# Reading a nanobody interface on the molybdopterin synthase sulfur carrier subunit

Our target is the molybdopterin synthase sulfur carrier subunit from Pseudomonadota, and our binder is a nanobody. Every structure here is computed, and every verdict on binding comes from assessing those models, with nothing measured.

Target sequence: MAKVVFTSGFARRYTGGVREFEVEAKNLRGVLKAMDALFPGLGAHLEEETTVAINGEYHETGYFQPVPPGAEVFFIPRIEGG

Starting nanobody: QVQLQESGGGLVQAGGSLRLSCAASGRTDSIKGMGWFRQAPGKEREFVAAITLDVAVKYDADSVKGRFAISRDNAKNTVYLQMNSLKPEDTAVYYCAAGDSVAGLNLADGYDYWGQGTQVTVSS

Here is the predicted structure of the unmutated complex.
């Protein structure tokens, strides 16, 4: 199980205020698919609006980045101008 | 038709633990997710925790994070709520719910079937 985390603002916008989820997935694509099933459309918002930190290392959202068991997967909204 | 039966409620002192169970029976082939809600006297029903039955996703409310854990058995028709480090403010009727979709399981409207509830009372 990986711990999937969102910022408060993103959660308020898309997940009804729930910030943390435990998800069984082997890679980032599996995480996106699980979140999209829970909240239809969220997968696209994650790909388009966020960057991701997996155990503190930043990656492009939506690729086959491995998600080790027990990893923290933190989706962070991309800032303007960045 | 789906029936949900909660069990495991009762009286416990603060700091104690309880484990709630919810068994689903009937036509359970369409159930995709299950969850727990609670309602204290004079308050609105609030989300506690949810779990999907086919792909392992689970999540819980901030007010119980680190203290409560939702789980399911291998048959996926029974879910549990392990409640640790109980506080008087956890006193409520706890309801099990089940839904035909995994969407919106943190909202009561995301569920199609409800149990009758089990009382949990936490004394100081």

Residues are numbered sequentially along each chain, without an antibody numbering scheme.

The starting nanobody lays its CDR2 loop alongside a target strand. Backbone hydrogen bonds join binder Ala56 to target Glu24 and binder Lys58 to target Glu22, and Lys58 also rests against target Met1. Binder Val57 meets target Val23 and Leu38, while binder Tyr59 covers target Val18, Phe21 and Leu38. From the nanobody framework, Lys65 makes a salt bridge with target Glu20.

In the binder's CDR3 loop, Val102 leans on Ala37 and Leu38 of the target helix, and Gly104 shares a backbone hydrogen bond with that leucine. Binder Asn106 touches target Val18 and hydrogen-bonds to the backbone of target Thr15.

Each candidate is compared with the working design, meaning the best so far. Swaps always refer to the binder.

## CDR2 and the target strand

Problem: What happens with K58L, which trades a long, positive side chain for a hydrophobic one?

Solution: Predicted affinity decreases. Lysine lies against target Met1 and Glu22, whereas the leucine candidate has no reliable placement. Leucine could make the same backbone bond, so the loss probably involves the side chain, perhaps its charge beside an acidic residue.

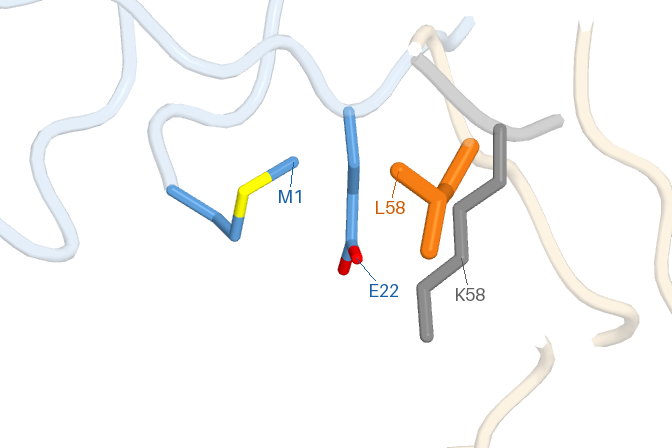
K58L beside target Met1 and Glu22, with the old side chain gray, the new one orange and target residues blue. Only one of the repeated predictions is pictured each time, with dashes for its possible hydrogen bonds; the text follows the consensus of the predictions, so the two can differ.

Problem: How does A56P, which ties the side chain back onto the backbone, fare?

Solution: It underperforms in silico. Alanine pairs its backbone with target Glu24, and with proline the docking becomes uncertain. Proline lacks an amide hydrogen and restricts backbone shape, either of which could upset strand pairing.

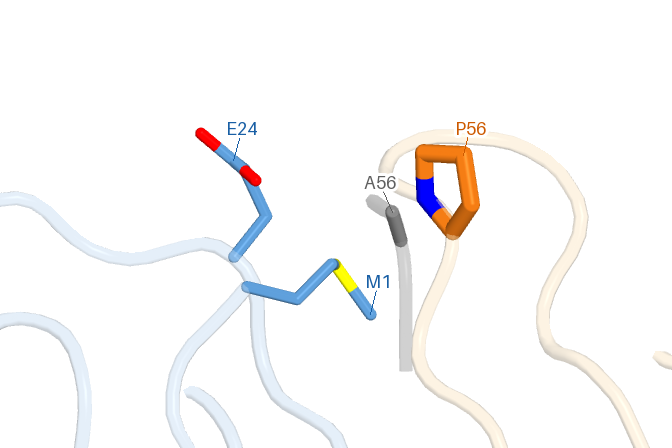
A56P overlaid on the working design's pose, near target Met1 and Glu24.

Problem: Suppose we enlarge two neighbours at once, with A56F+V57M. What follows?

Solution: The modelled interaction gets weaker. The original pair touches target Glu24, Val23 and Leu38, but the larger pair finds no convincing arrangement. Crowding is plausible, though we cannot assign it to either swap.

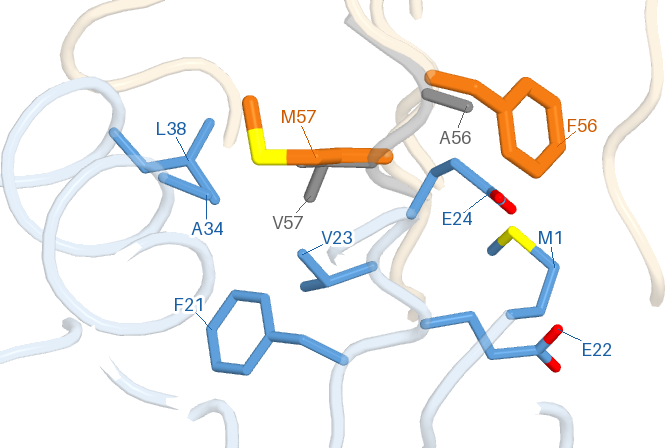
A56F+V57M with target residues including Met1, Val23, Glu24 and Leu38.

Problem: What does a small polar residue do in K58S?

Solution: This candidate underperforms in silico. Lysine's contacts with target Met1 and Glu22 give way to an uncertain pose. With both leucine and serine falling short, the position may need lysine's reach, its charge, or both.

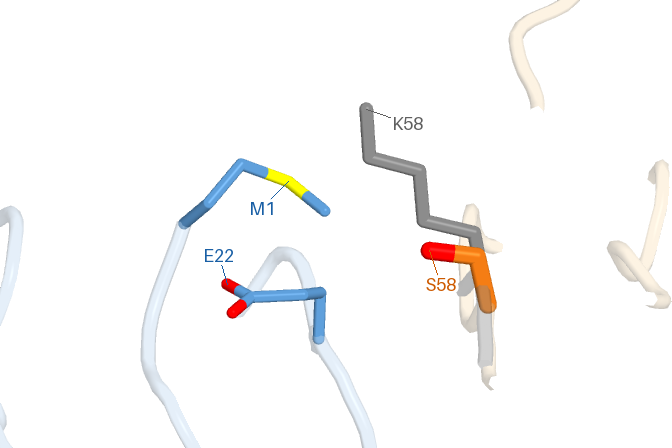
K58S next to target Met1 and Glu22.

Problem: Y59R exchanges an aromatic ring for a flexible, charged chain. Which way does the prediction move?

Solution: Predicted affinity goes down. Tyrosine covers target Val18, Phe21 and Leu38, while the arginine candidate cannot be placed with confidence. That hydrophobic patch probably offers little compensation for burying a charge.

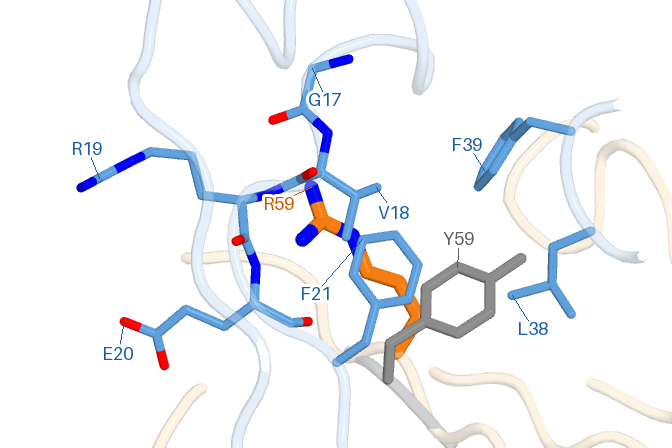
Y59R superimposed on the working design's pose, with target Val18, Phe21 and Leu38.

Problem: And Y59H, which keeps an aromatic ring?

Solution: The modelled interaction weakens. No dependable pose replaces tyrosine's fit against target Val18, Phe21 and Leu38. Histidine is smaller and more polar, which suggests that a ring alone is insufficient here.

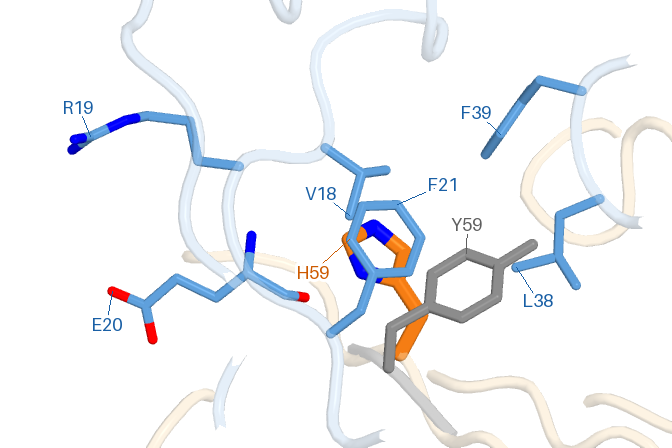
Y59H laid onto the working design's pose, facing target Val18, Phe21 and Leu38.

Problem: Earlier in CDR2, T52N exchanges one polar residue for another. What would you expect?

Solution: Predicted affinity decreases. Threonine only grazes target Leu38, yet asparagine leaves the docking unresolved. So light a contact does not explain the result, and an effect on loop shape is only a guess.

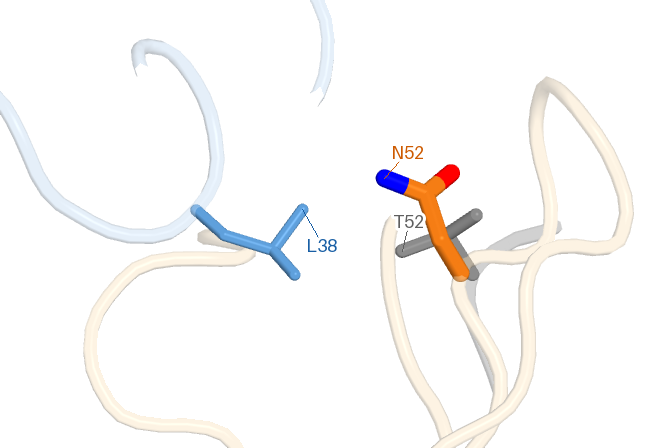
T52N overlaid on the working design's pose, near target Leu38.

Problem: What comes of V57Y, a large aromatic in place of a compact, branched residue?

Solution: It underperforms in silico. Valine nestles against target Val23 and Leu38, and the tyrosine candidate has no well-defined seat. The space between strand and helix may be too tight for the ring.

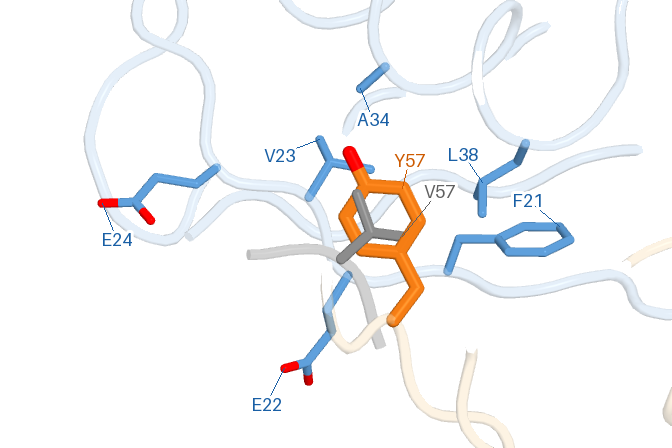
V57Y among target Phe21, Val23, Ala34 and Leu38.

Problem: Now shorten two side chains with K58V+Y59G. How does the design respond?

Solution: The modelled interaction gets weaker. Lysine touches target Met1 and Glu22, tyrosine covers the hydrophobic patch, and their replacements yield no trustworthy pose. Both positions are sensitive to single swaps, so either change could contribute.

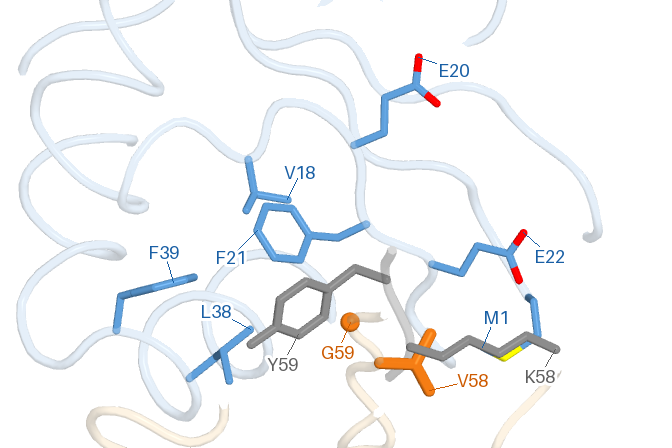
K58V+Y59G with target Met1, Val18, Phe21, Glu22 and Leu38.

Problem: What about A56I, which turns a methyl group into a branched hydrophobic chain?

Solution: Predicted affinity increases greatly, and A56I enters the working design. Isoleucine keeps alanine's backbone pairing with target Glu24, adds another hydrogen bond from its backbone to that residue, and reaches target Met1. Binder Val57 also gains target Phe21.

In exchange, binder Lys58 stops packing against target Glu22, and binder Asn106 lets go of target Thr15 and Val18. Isoleucine favors extended backbones, so it may support strand pairing while burying more surface.

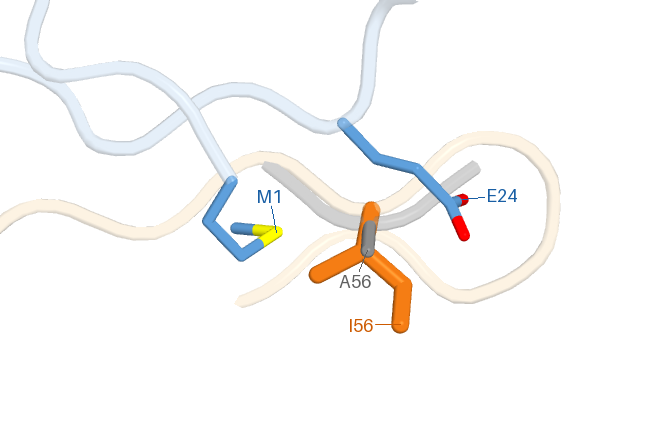
A56I beside target Met1 and Glu24.

Problem: With Ile56 in place, how does V57R+Y59M, a pair of flexible side chains, compare?

Solution: It underperforms by a wide margin in silico. Valine and tyrosine together cover target Val18, Phe21, Val23 and Leu38, and the new pair gives no credible docking. A charge in this hydrophobic cluster is a likely liability, but the loss of the ring may matter too.

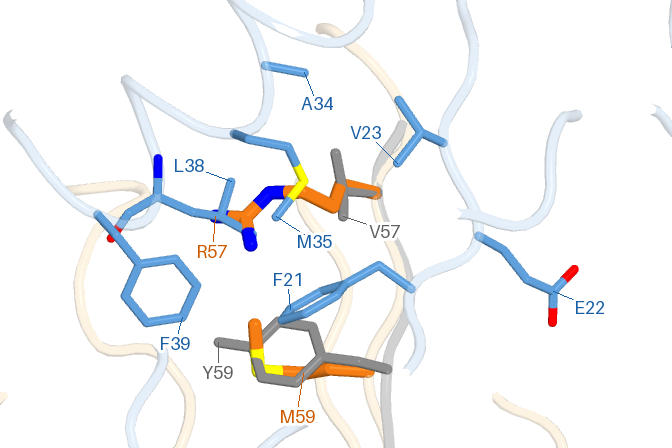
V57R+Y59M superimposed on the working design's pose, with target Phe21, Val23 and Leu38.

## CDR3 and the end of the helix

Problem: V102L lengthens a CDR3 side chain by one carbon. What is the effect?

Solution: Predicted affinity falls. Leucine touches target Ala37 and Leu38 just as valine does, while binder Ile56 loses its extra hydrogen bond to target Glu24. The longer chain may nudge the nanobody without finding a new partner.

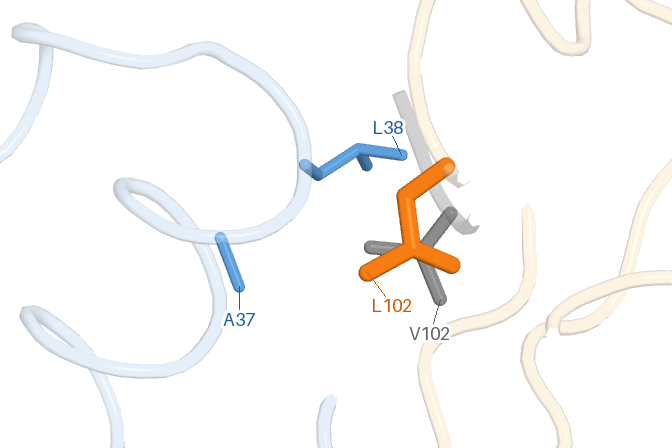
V102L against target Ala37 and Leu38.

Problem: What happens when G104Y puts a large ring where there is no side chain?

Solution: The modelled interaction gets much stronger, and G104Y is carried forward. In the working design, glycine only brushes target Leu38. Tyrosine makes a backbone hydrogen bond with it and lies against target Phe39 and Pro40.

Binder Ala103 now reaches target Pro40 and binder Asn106 meets target Phe39, although binder Val102 loses target Leu38. Aromatic rings pack well against phenylalanine and proline, so tyrosine plausibly anchors CDR3 just beyond the helix.

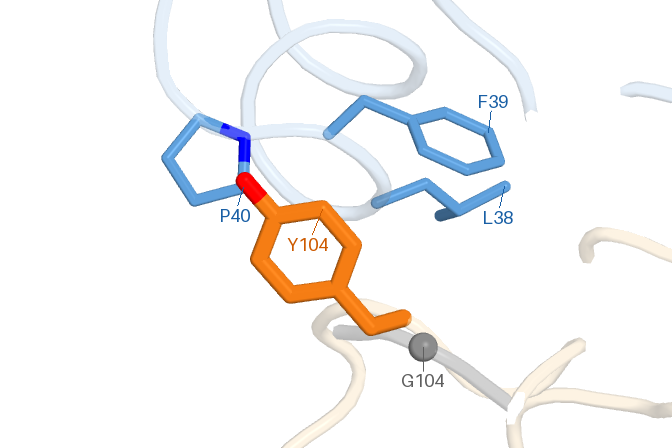
G104Y with target Leu38, Phe39 and Pro40.

## Across CDR2 and CDR3

Problem: V55P+D100L places a proline in CDR2 and removes a charge from CDR3. Where does that leave us?

Solution: The candidate outperforms the working design in silico, and both swaps stay. Valine skims target Glu24, whereas proline sits against Ala34 and Ala37 of the target helix. Binder Lys58 picks up target Met1 and binder Val102 regains target Leu38, while binder Ile56 gives up its extra bond to target Glu24.

Neither residue at binder position 100 touches the target steadily. Proline's compact ring against two alanines is a tempting explanation, but leucine could act indirectly.

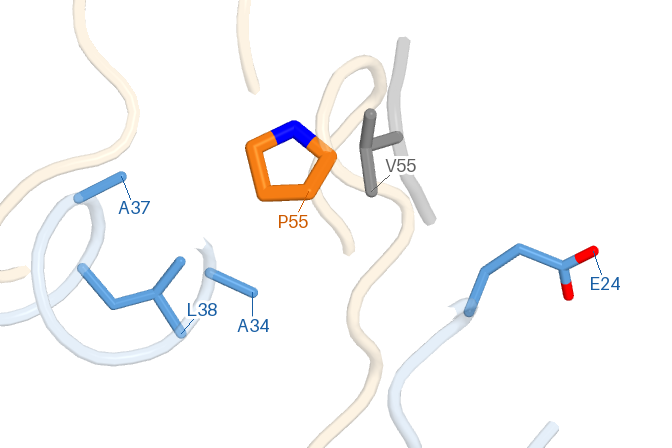
V55P near target Glu24, Ala34, Ala37 and Leu38.

Problem: What results from P55V+V102A, which restores one valine and trims another?

Solution: Predicted affinity decreases. Binder position 55 leaves the helix for target Glu24, and Ala102 hardly reaches target Ala37 and Leu38. Binder Ile56 recovers its extra hydrogen bond, while binder Lys58 loses target Met1. Both swaps reduce contact with the helix, a likely cost that we cannot divide between them.

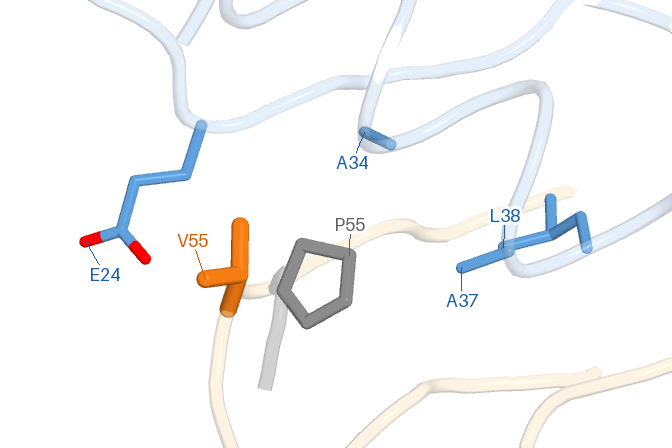
P55V alongside target Glu24, Ala34, Ala37 and Leu38.

Problem: And if that same valine comes with a CDR3 proline, in P55V+N106P?

Solution: The modelled interaction gets far weaker. Binder position 55 trades target Ala34 and Ala37 for a glancing touch on Glu24, and binder Val102 loses target Leu38. Proline keeps asparagine's contact with target Phe39 and even adds Val18. It may distort CDR3, though neither swap is tested alone.

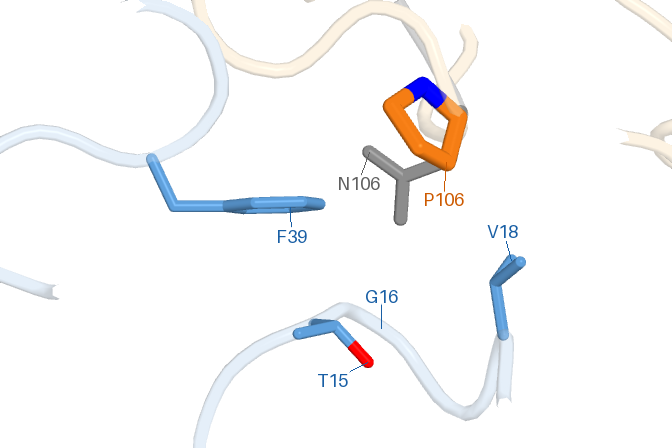
N106P with target Thr15, Gly16, Val18 and Phe39.

## Side chains facing the target loops

Problem: Y59I replaces a CDR2 ring with a branched hydrocarbon. What is your guess?

Solution: It underperforms in silico. Isoleucine meets target Val18, Phe21 and Leu38, as tyrosine does, but binder Pro55 loses target Ala34 and binder Lys58 loses target Met1. Binder Ile56 regains its extra bond to target Glu24, while binder Asp54 comes close to that like-charged residue. The smaller side chain may seat CDR2 less favorably.

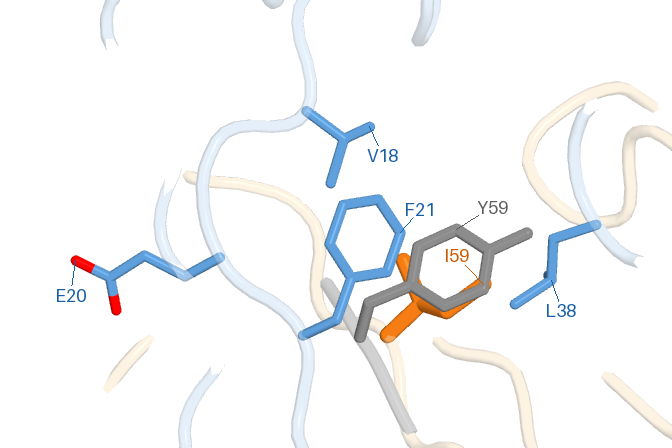
Y59I facing target Val18, Glu20, Phe21 and Leu38.

Problem: How does a negative charge in CDR3, through A103E, affect things?

Solution: Predicted affinity is essentially unchanged, and the working design keeps alanine. Both residues touch target Pro40, so the charge perhaps points into solvent. The surrounding CDR2 contacts shift just as they do with Y59I, which warns us that those shifts alone do not explain that candidate's decline.

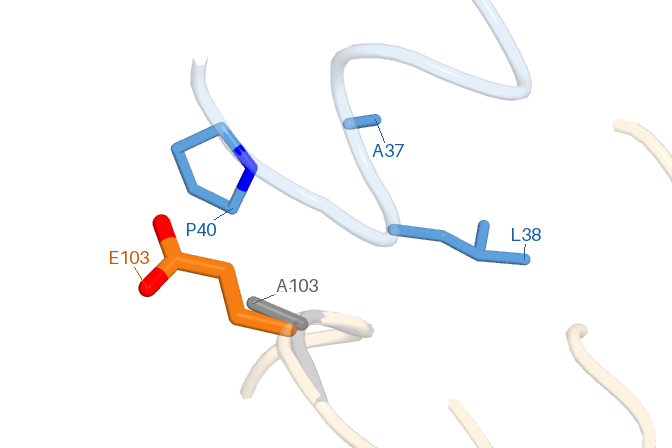
A103E near target Ala37, Leu38 and Pro40.

## The whole interface

The best design overall carries V55P+A56I+D100L+G104Y. It far outperforms the starting nanobody in silico, and its interface is modelled with confidence.

Final nanobody: QVQLQESGGGLVQAGGSLRLSCAASGRTDSIKGMGWFRQAPGKEREFVAAITLDPIVKYDADSVKGRFAISRDNAKNTVYLQMNSLKPEDTAVYYCAAGLSVAYLNLADGYDYWGQGTQVTVSS

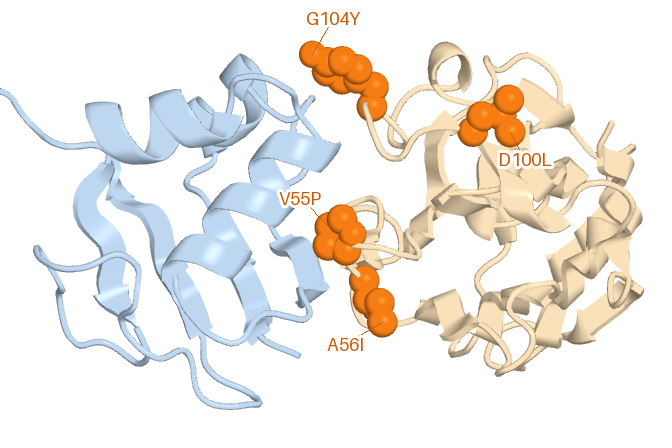
The final complex, with the target pale blue, the binder pale orange and side chains that differ from the start as orange spheres.

What does this target want from a binder? Along its strand, the predictions favor backbone pairing from binder positions 56 and 58 to target Glu24 and Glu22, with a branched, hydrophobic isoleucine at 56 and a long, positive lysine at 58. They favor the binder's compact Val57 and aromatic Tyr59 over the patch formed by target Val18, Phe21, Val23 and Leu38.

Around the helix, the models prefer a medium-sized valine at binder position 102 and a tyrosine at 104 to cover target Phe39 and Pro40. Binder Pro55 is favored in company with Leu100, and position 103 accepts alanine or glutamate.

The predictions argue against asparagine at binder position 52, proline at 56, a bulky ring at 57, leucine or serine at 58, arginine, histidine or isoleucine at 59, and leucine at 102. Arginine at 57, alanine at 102 and proline at 106 also look risky, though that evidence comes only from paired swaps.